# Substitutions in a minibinder against a DUF2267 protein

The target is a DUF2267 domain-containing protein from Pseudomonadota.

Target sequence: MSSTGLDVLDKSIQTTHIWLNEIMAEHGDDRQVAWHILGAVLRALRDRLPAELAAHLAAELPLVVRGLYYDQYEPSKQPDVTRSLDDFLERVQEGLRMIRPVDSRDATRTVFKVIAHHVDLGQSAKVRDALPKDIQALWPESVGV

Starting binder sequence: GEEERRLVEQLQRDARRAVRAYKGAKELGYTVLARTLKAHGKELLSVLIEFPQARAFVKEMERKFEEIDN

The predicted pose of the binder on its target:
Amino acid sequence: MSSTGLDVLDKSIQTTHIWLNEIMAEHGDDRQVAWHILGAVLRALRDRLPAELAAHLAAELPLVVRGLYYDQYEPSKQPDVTRSLDDFLERVQEGLRMIRPVDSRDATRTVFKVIAHHVDLGQSAKVRDALPKDIQALWPESVGV
Amino acid sequence: GEEERRLVEQLQRDARRAVRAYKGAKELGYTVLARTLKAHGKELLSVLIEFPQARAFVKEMERKFEEIDN
């Protein structure tokens, strides 16, 4: 099975492009901007989740996206004990400082939608439910239930 | 090509970060997190071993995982 590692990498790249295309559909046709949006929101989410849940979410991410998710990770400093939406969005904004201006609330909504679209429904619901109510409000919701 | 080389370098950085985070998680007794970080790092190394320029790096990271596990 000499090409198994290459097959895994090729699949991860393909899946990563799908995630980025969904972000670009809402934030403009610039893949670098989409990459920064994805990373900024994922890392803020990682830091806000309990360690066990953050690990379970990571296991459902494509390999390349998981690298982005774990970038700058310091387990000893997590989870971030502050709970306000403003603190969360400030963390996202820090990750967006290197690109053109992007609204951190809109970026968060977009990435939460991408997660809900691609991650197992049960796992996605656990992640949402672990967040404070004002952050949960940025998660996509089913209308009419 | 150039995109492949950049990706390999990124995966190497990801693996190094996974080892560092694994050490932190293990020292804290975060068993689930540590197991997940080690699995992530090992998956990265399984991809990287397919690239000759990364094989010495893979050996170094495997040694670091063993050192942490001692």

All structures and binding effects here come from computation, not experiment.

## 1. L11M+V47H

Problem: Is L11M+V47H in the binder expected to enhance or reduce affinity?

Solution: It is expected to reduce it sharply. Both positions still touch target L9, and H47 adds target V8. Polar histidine may suit this hydrophobic patch poorly, but neither substitution is tested alone.

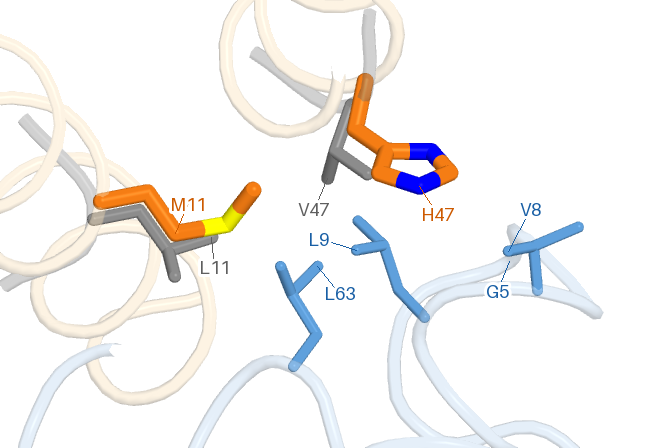
L11M+V47H near target V8 and L9, with old side chains gray, new ones orange and target residues blue. In every panel, a dashed line is a polar contact in that particular model; some don't hold up in repeat predictions, and the text doesn't count them.

## 2. A21F

Problem: Suppose someone swaps in A21F. Is that an upgrade for binding?

Solution: No, a large predicted downgrade. Binder A21, in helix 1, rests against target P75. With phenylalanine the complex cannot be modelled reliably, suggesting there is no room for a ring.

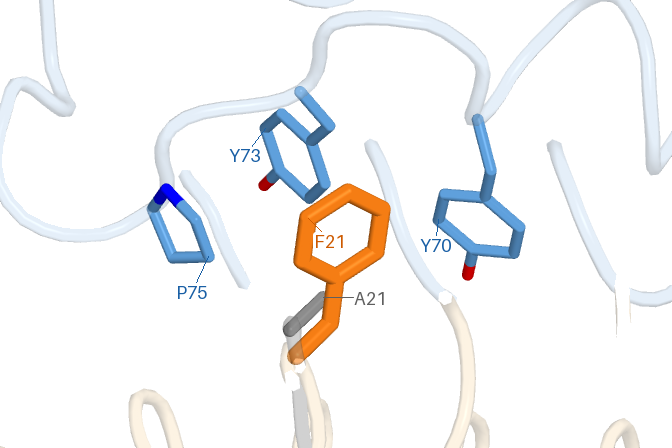
A21F near target Y70, Y73 and P75.

## 3. D14F

Problem: If we introduce D14F, what happens to binding?

Solution: Predicted binding increases, making this variant the running best. On helix 1, aspartate touches only target G67, whereas phenylalanine also reaches L68 and D71. The ring probably buries more surface while removing a negative charge near that acidic residue.

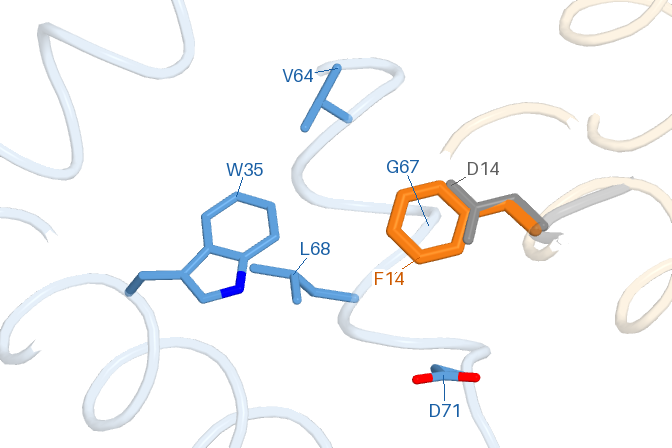
D14F near target G67, L68 and D71.

## 4. F14L

Problem: Should we expect F14L to enhance or reduce affinity?

Solution: Expect a steep reduction. Leucine keeps target G67 and D71 but loses L68, so being hydrophobic seems insufficient without the ring's reach.

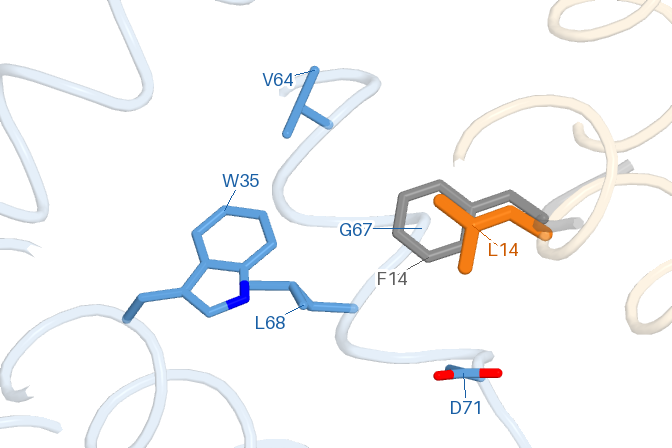
F14L beside target G67, L68 and D71.

## 5. A21F+E43S

Problem: Would swapping in A21F+E43S upgrade binding?

Solution: No, the predicted downgrade is severe, with no dependable binding geometry. In the running best, A21 meets target Y73 and P75, while E43 on helix 2 touches target L63 and forms a salt bridge with R66. A21F alone has a similar effect in variant 2, so the cost of E43S is unknown.

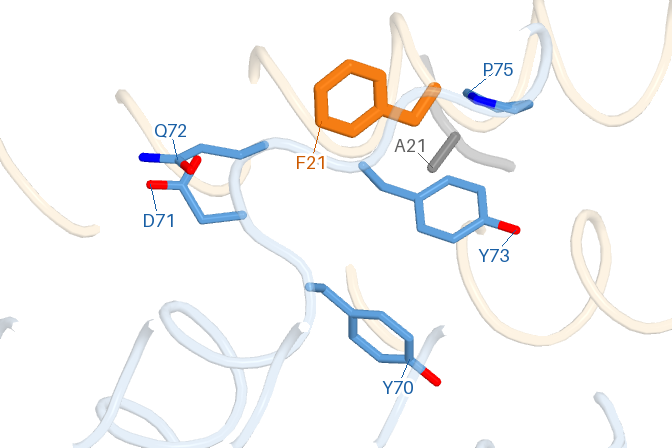
A21F beside target Y73 and P75.

## 6. F14P

Problem: What happens to binding with F14P?

Solution: Modelled binding falls sharply. Proline makes no stable contact, giving up target G67, L68 and D71. Lacking a backbone amide hydrogen, it may also distort helix 1.

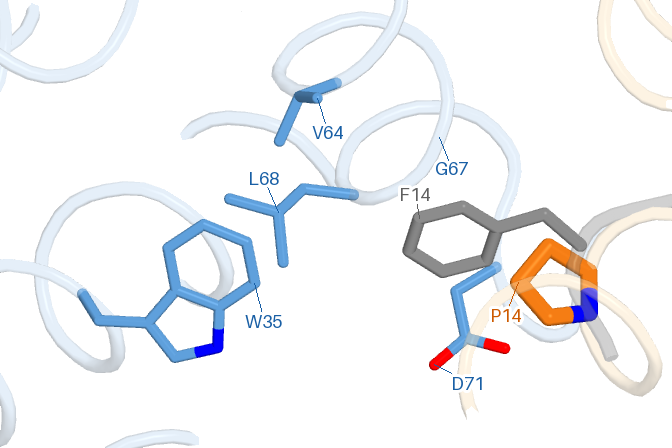
F14P near target G67, L68 and D71.

## 7. L33F

Problem: Is L33F expected to be affinity-enhancing or affinity-reducing?

Solution: It is expected to be strongly reducing. On helix 2, leucine lies against target A55, Y73 and P75. Phenylalanine keeps Y73 but trades the others for A51, A54 and Y70. Binder A21 also loses target P75, suggesting that the ring displaces its neighbours.

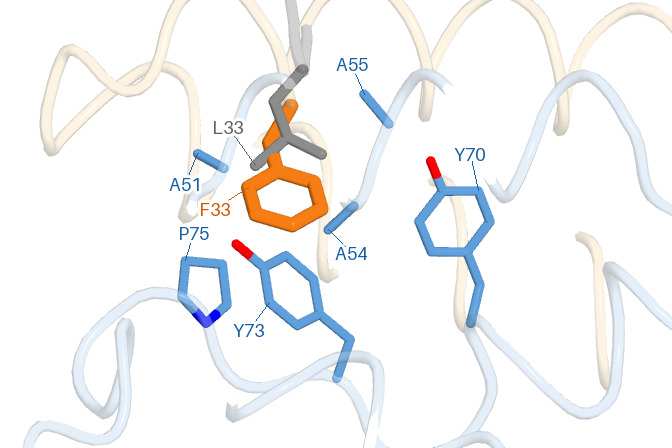
L33F among target A51, A54, A55, Y70, Y73 and P75.

## 8. V47I+F51Y

Problem: Suppose we swap in V47I+F51Y. Is that an upgrade?

Solution: No, predicted binding is more of a wash. Binder I47, on helix 2, keeps target L9 and adds G5. In the following loop, tyrosine only grazes target L6 and L9, which phenylalanine rests against. The effects may be small or may cancel.

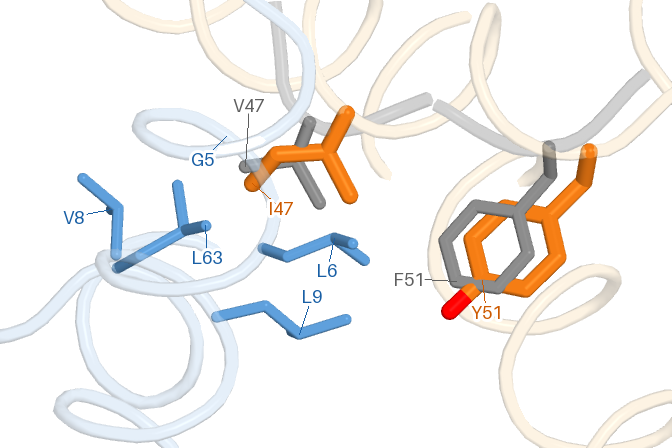
V47I+F51Y near target G5, L6 and L9.

## 9. L33I

Problem: If L33I is introduced, how does binding respond?

Solution: Computed binding stays put. Isoleucine keeps target Y73 and exchanges A55 and P75 for A51. Binder H40 loses its hydrogen bond to target R66, as it also does with L33F, so ring bulk better explains that variant's penalty.

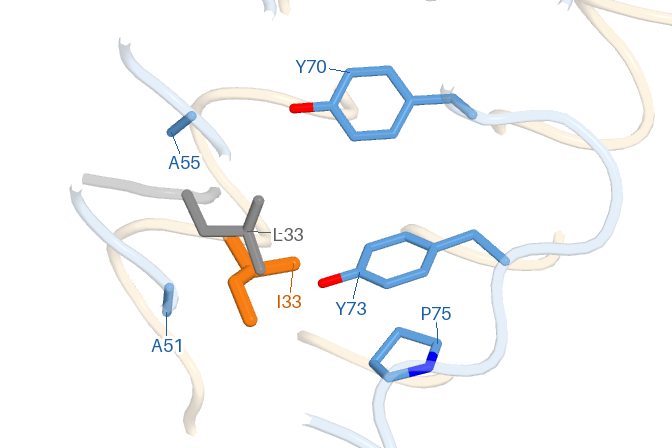
L33I among target A51, A55, Y73 and P75.

## 10. G24E

Problem: Is G24E expected to enhance or reduce affinity?

Solution: It is expected to enhance it, and joins D14F in the running best. Glycine, on helix 1, makes no lasting contact. Glutamate touches target P75 and hydrogen-bonds to the side chain and backbone of S76, despite the like charge of target E74 nearby. Added contact or a steadier helix could explain the gain.

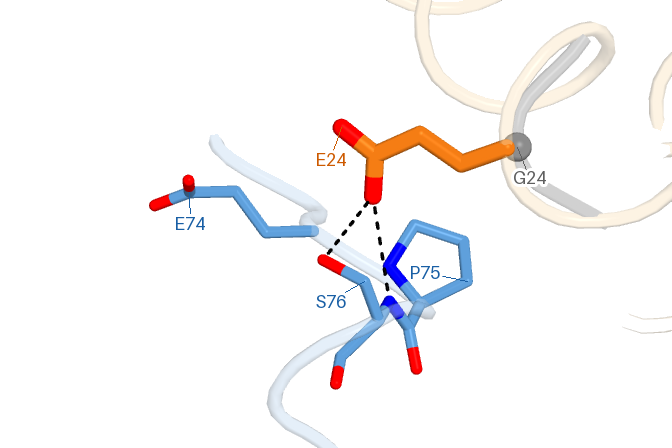
G24E near target E74, P75 and S76.

## 11. R17W+T36H

Problem: Suppose someone swaps in R17W+T36H. Does that upgrade binding?

Solution: Yes, a predicted upgrade, and both substitutions carry forward. On helix 1, tryptophan keeps target D71 and Q72 but loses arginine's packing and backbone hydrogen bond with Y73. On helix 2, histidine keeps target A55 and loses Y70. Meanwhile, binder R13 gains packing against target D71, and binder A21 against target Y73. These contacts do not clearly explain the gain or single out either substitution.

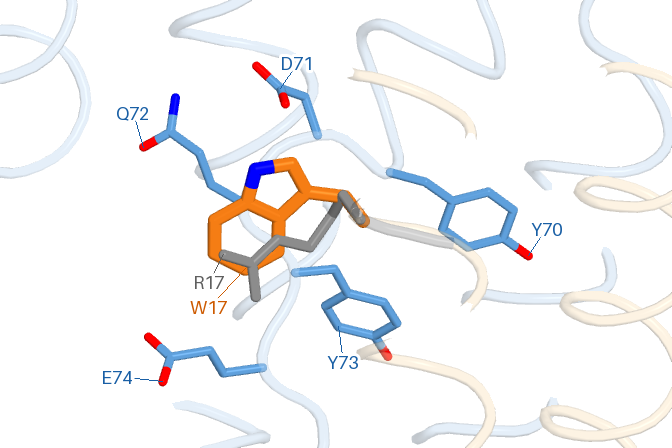
R17W near target D71, Q72 and Y73.

## 12. W17S

Problem: If we introduce W17S, what happens to binding?

Solution: Predicted binding holds steady. Tryptophan leans on target D71 and Q72, while serine touches D71 and hydrogen-bonds to it and to the Q72 backbone. The large ring appears dispensable, perhaps because polar contacts compensate.

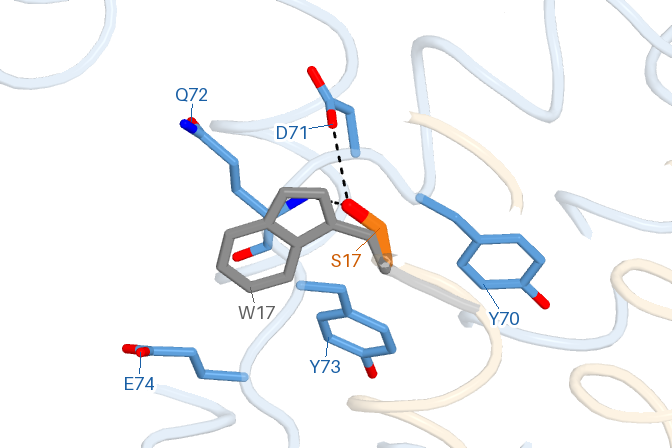
W17S beside target D71 and Q72.

## 13. L7I+E24V

Problem: Should L7I+E24V enhance or reduce affinity?

Solution: It is expected to do neither. On helix 1, L7 rests on target L9, whereas I7 only brushes target T4, L9 and I13. Valine touches target P75 and S76, shedding both glutamate's hydrogen bonds and its charge near E74. Those bonds therefore seem optional.

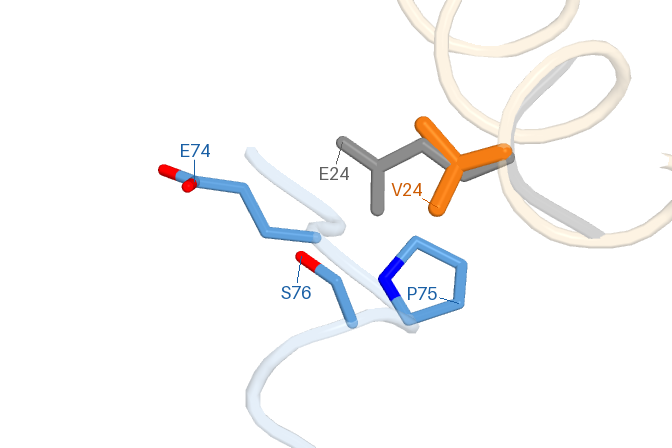
E24V near target E74, P75 and S76.

## 14. Y30V

Problem: Would swapping in Y30V be an upgrade?

Solution: No, modelled binding is about even. In the loop between the binder's helices, tyrosine contacts target A51, which valine hardly reaches. That contact may matter little, or gains elsewhere, such as binder L37 meeting target Y73, may offset it.

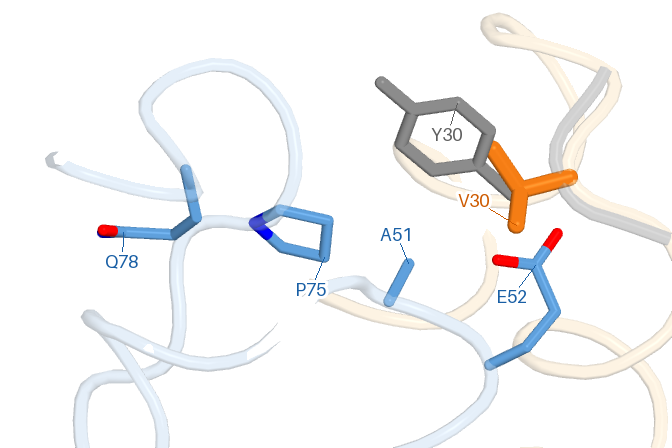
Y30V near target A51 and E52.

## 15. L37M

Problem: What does introducing L37M do to binding?

Solution: Computed binding is essentially unchanged. From helix 2, leucine and methionine both lie against target Y70, which apparently accepts either hydrophobic chain.

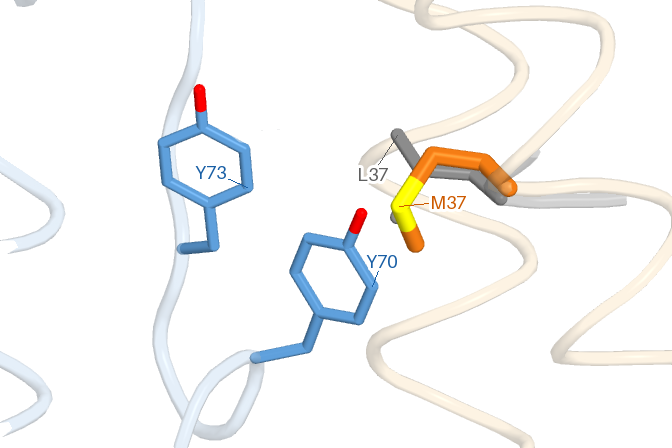
L37M beside target Y70 and Y73.

## 16. Q10M+F14W

Problem: Is Q10M+F14W expected to raise or lower affinity?

Solution: Neither is expected. On helix 1, methionine settles against target W35, which glutamine only skims. Binder F14 by now touches target W35, G67, L68 and D71, and tryptophan adds V64. Losses elsewhere, including binder L11 against target L9, may cancel the extra contact.

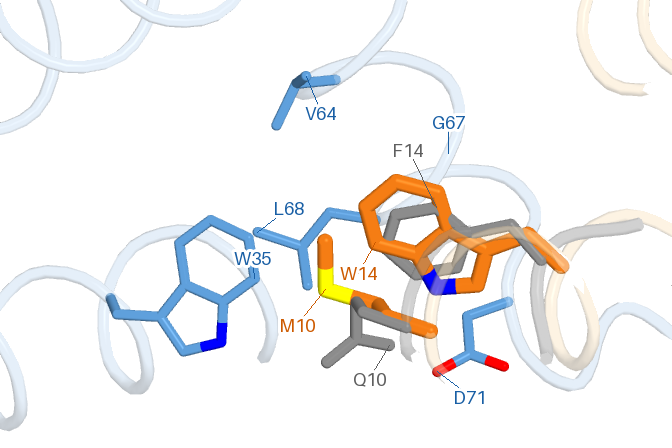
Q10M+F14W near target W35, V64 and L68.

## 17. E24D+Y30K

Problem: Suppose we swap in E24D+Y30K. Is that an upgrade?

Solution: No, predicted binding is much the same. The shorter aspartate keeps target P75 but loses the hydrogen bonds to S76. Lysine replaces tyrosine's packing against target A51 with glancing contacts to A51, P75 and Q78. Both positions appear tolerant.

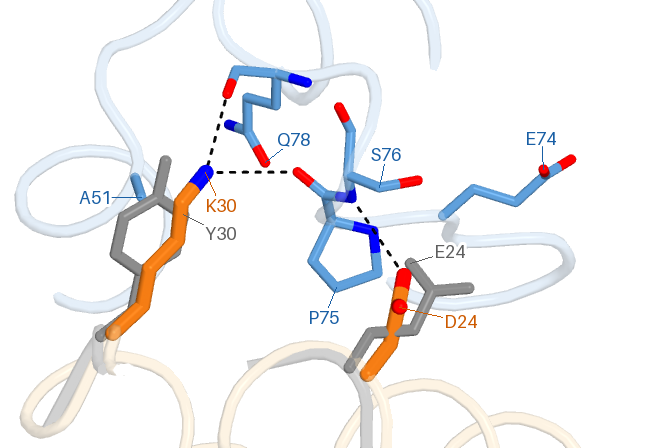
E24D+Y30K near target A51, P75, S76 and Q78.

## What the target wants

The best design overall carries D14F+R17W+G24E+T36H and is predicted to bind far better than the start.

Final sequence: GEEERRLVEQLQRFARWAVRAYKEAKELGYTVLARHLKAHGKELLSVLIEFPQARAFVKEMERKFEEIDN

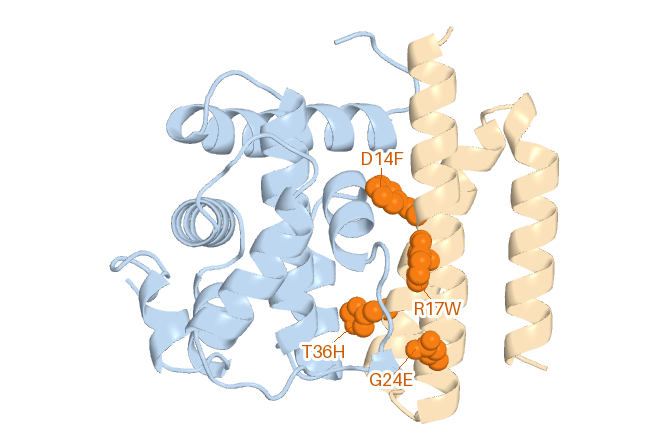
The final complex, with the target pale blue, the binder pale orange and the substituted side chains as orange spheres.

The predictions favor an aromatic ring at binder position 14, covering target W35, G67, L68 and D71. At binder position 24 they favor a side chain that reaches target P75. Glutamate improves on glycine there, and valine and aspartate hold level within paired substitutions. Binder W17 and H36 are favored together, although serine does about as well at 17.

The models also favor keeping a small alanine at binder position 21 and leucine or isoleucine at 33, both against target Y73. Hydrophobic binder residues 7, 11, 47 and 51 cover target L9, and binder H40 and E43 make polar contacts with target R66, though none of these is tested alone. Binder positions 30 and 37 tolerate the replacements tried.

The predictions argue against phenylalanine at 21 or 33, against aspartate, leucine or proline at 14, and against the pair L11M+V47H.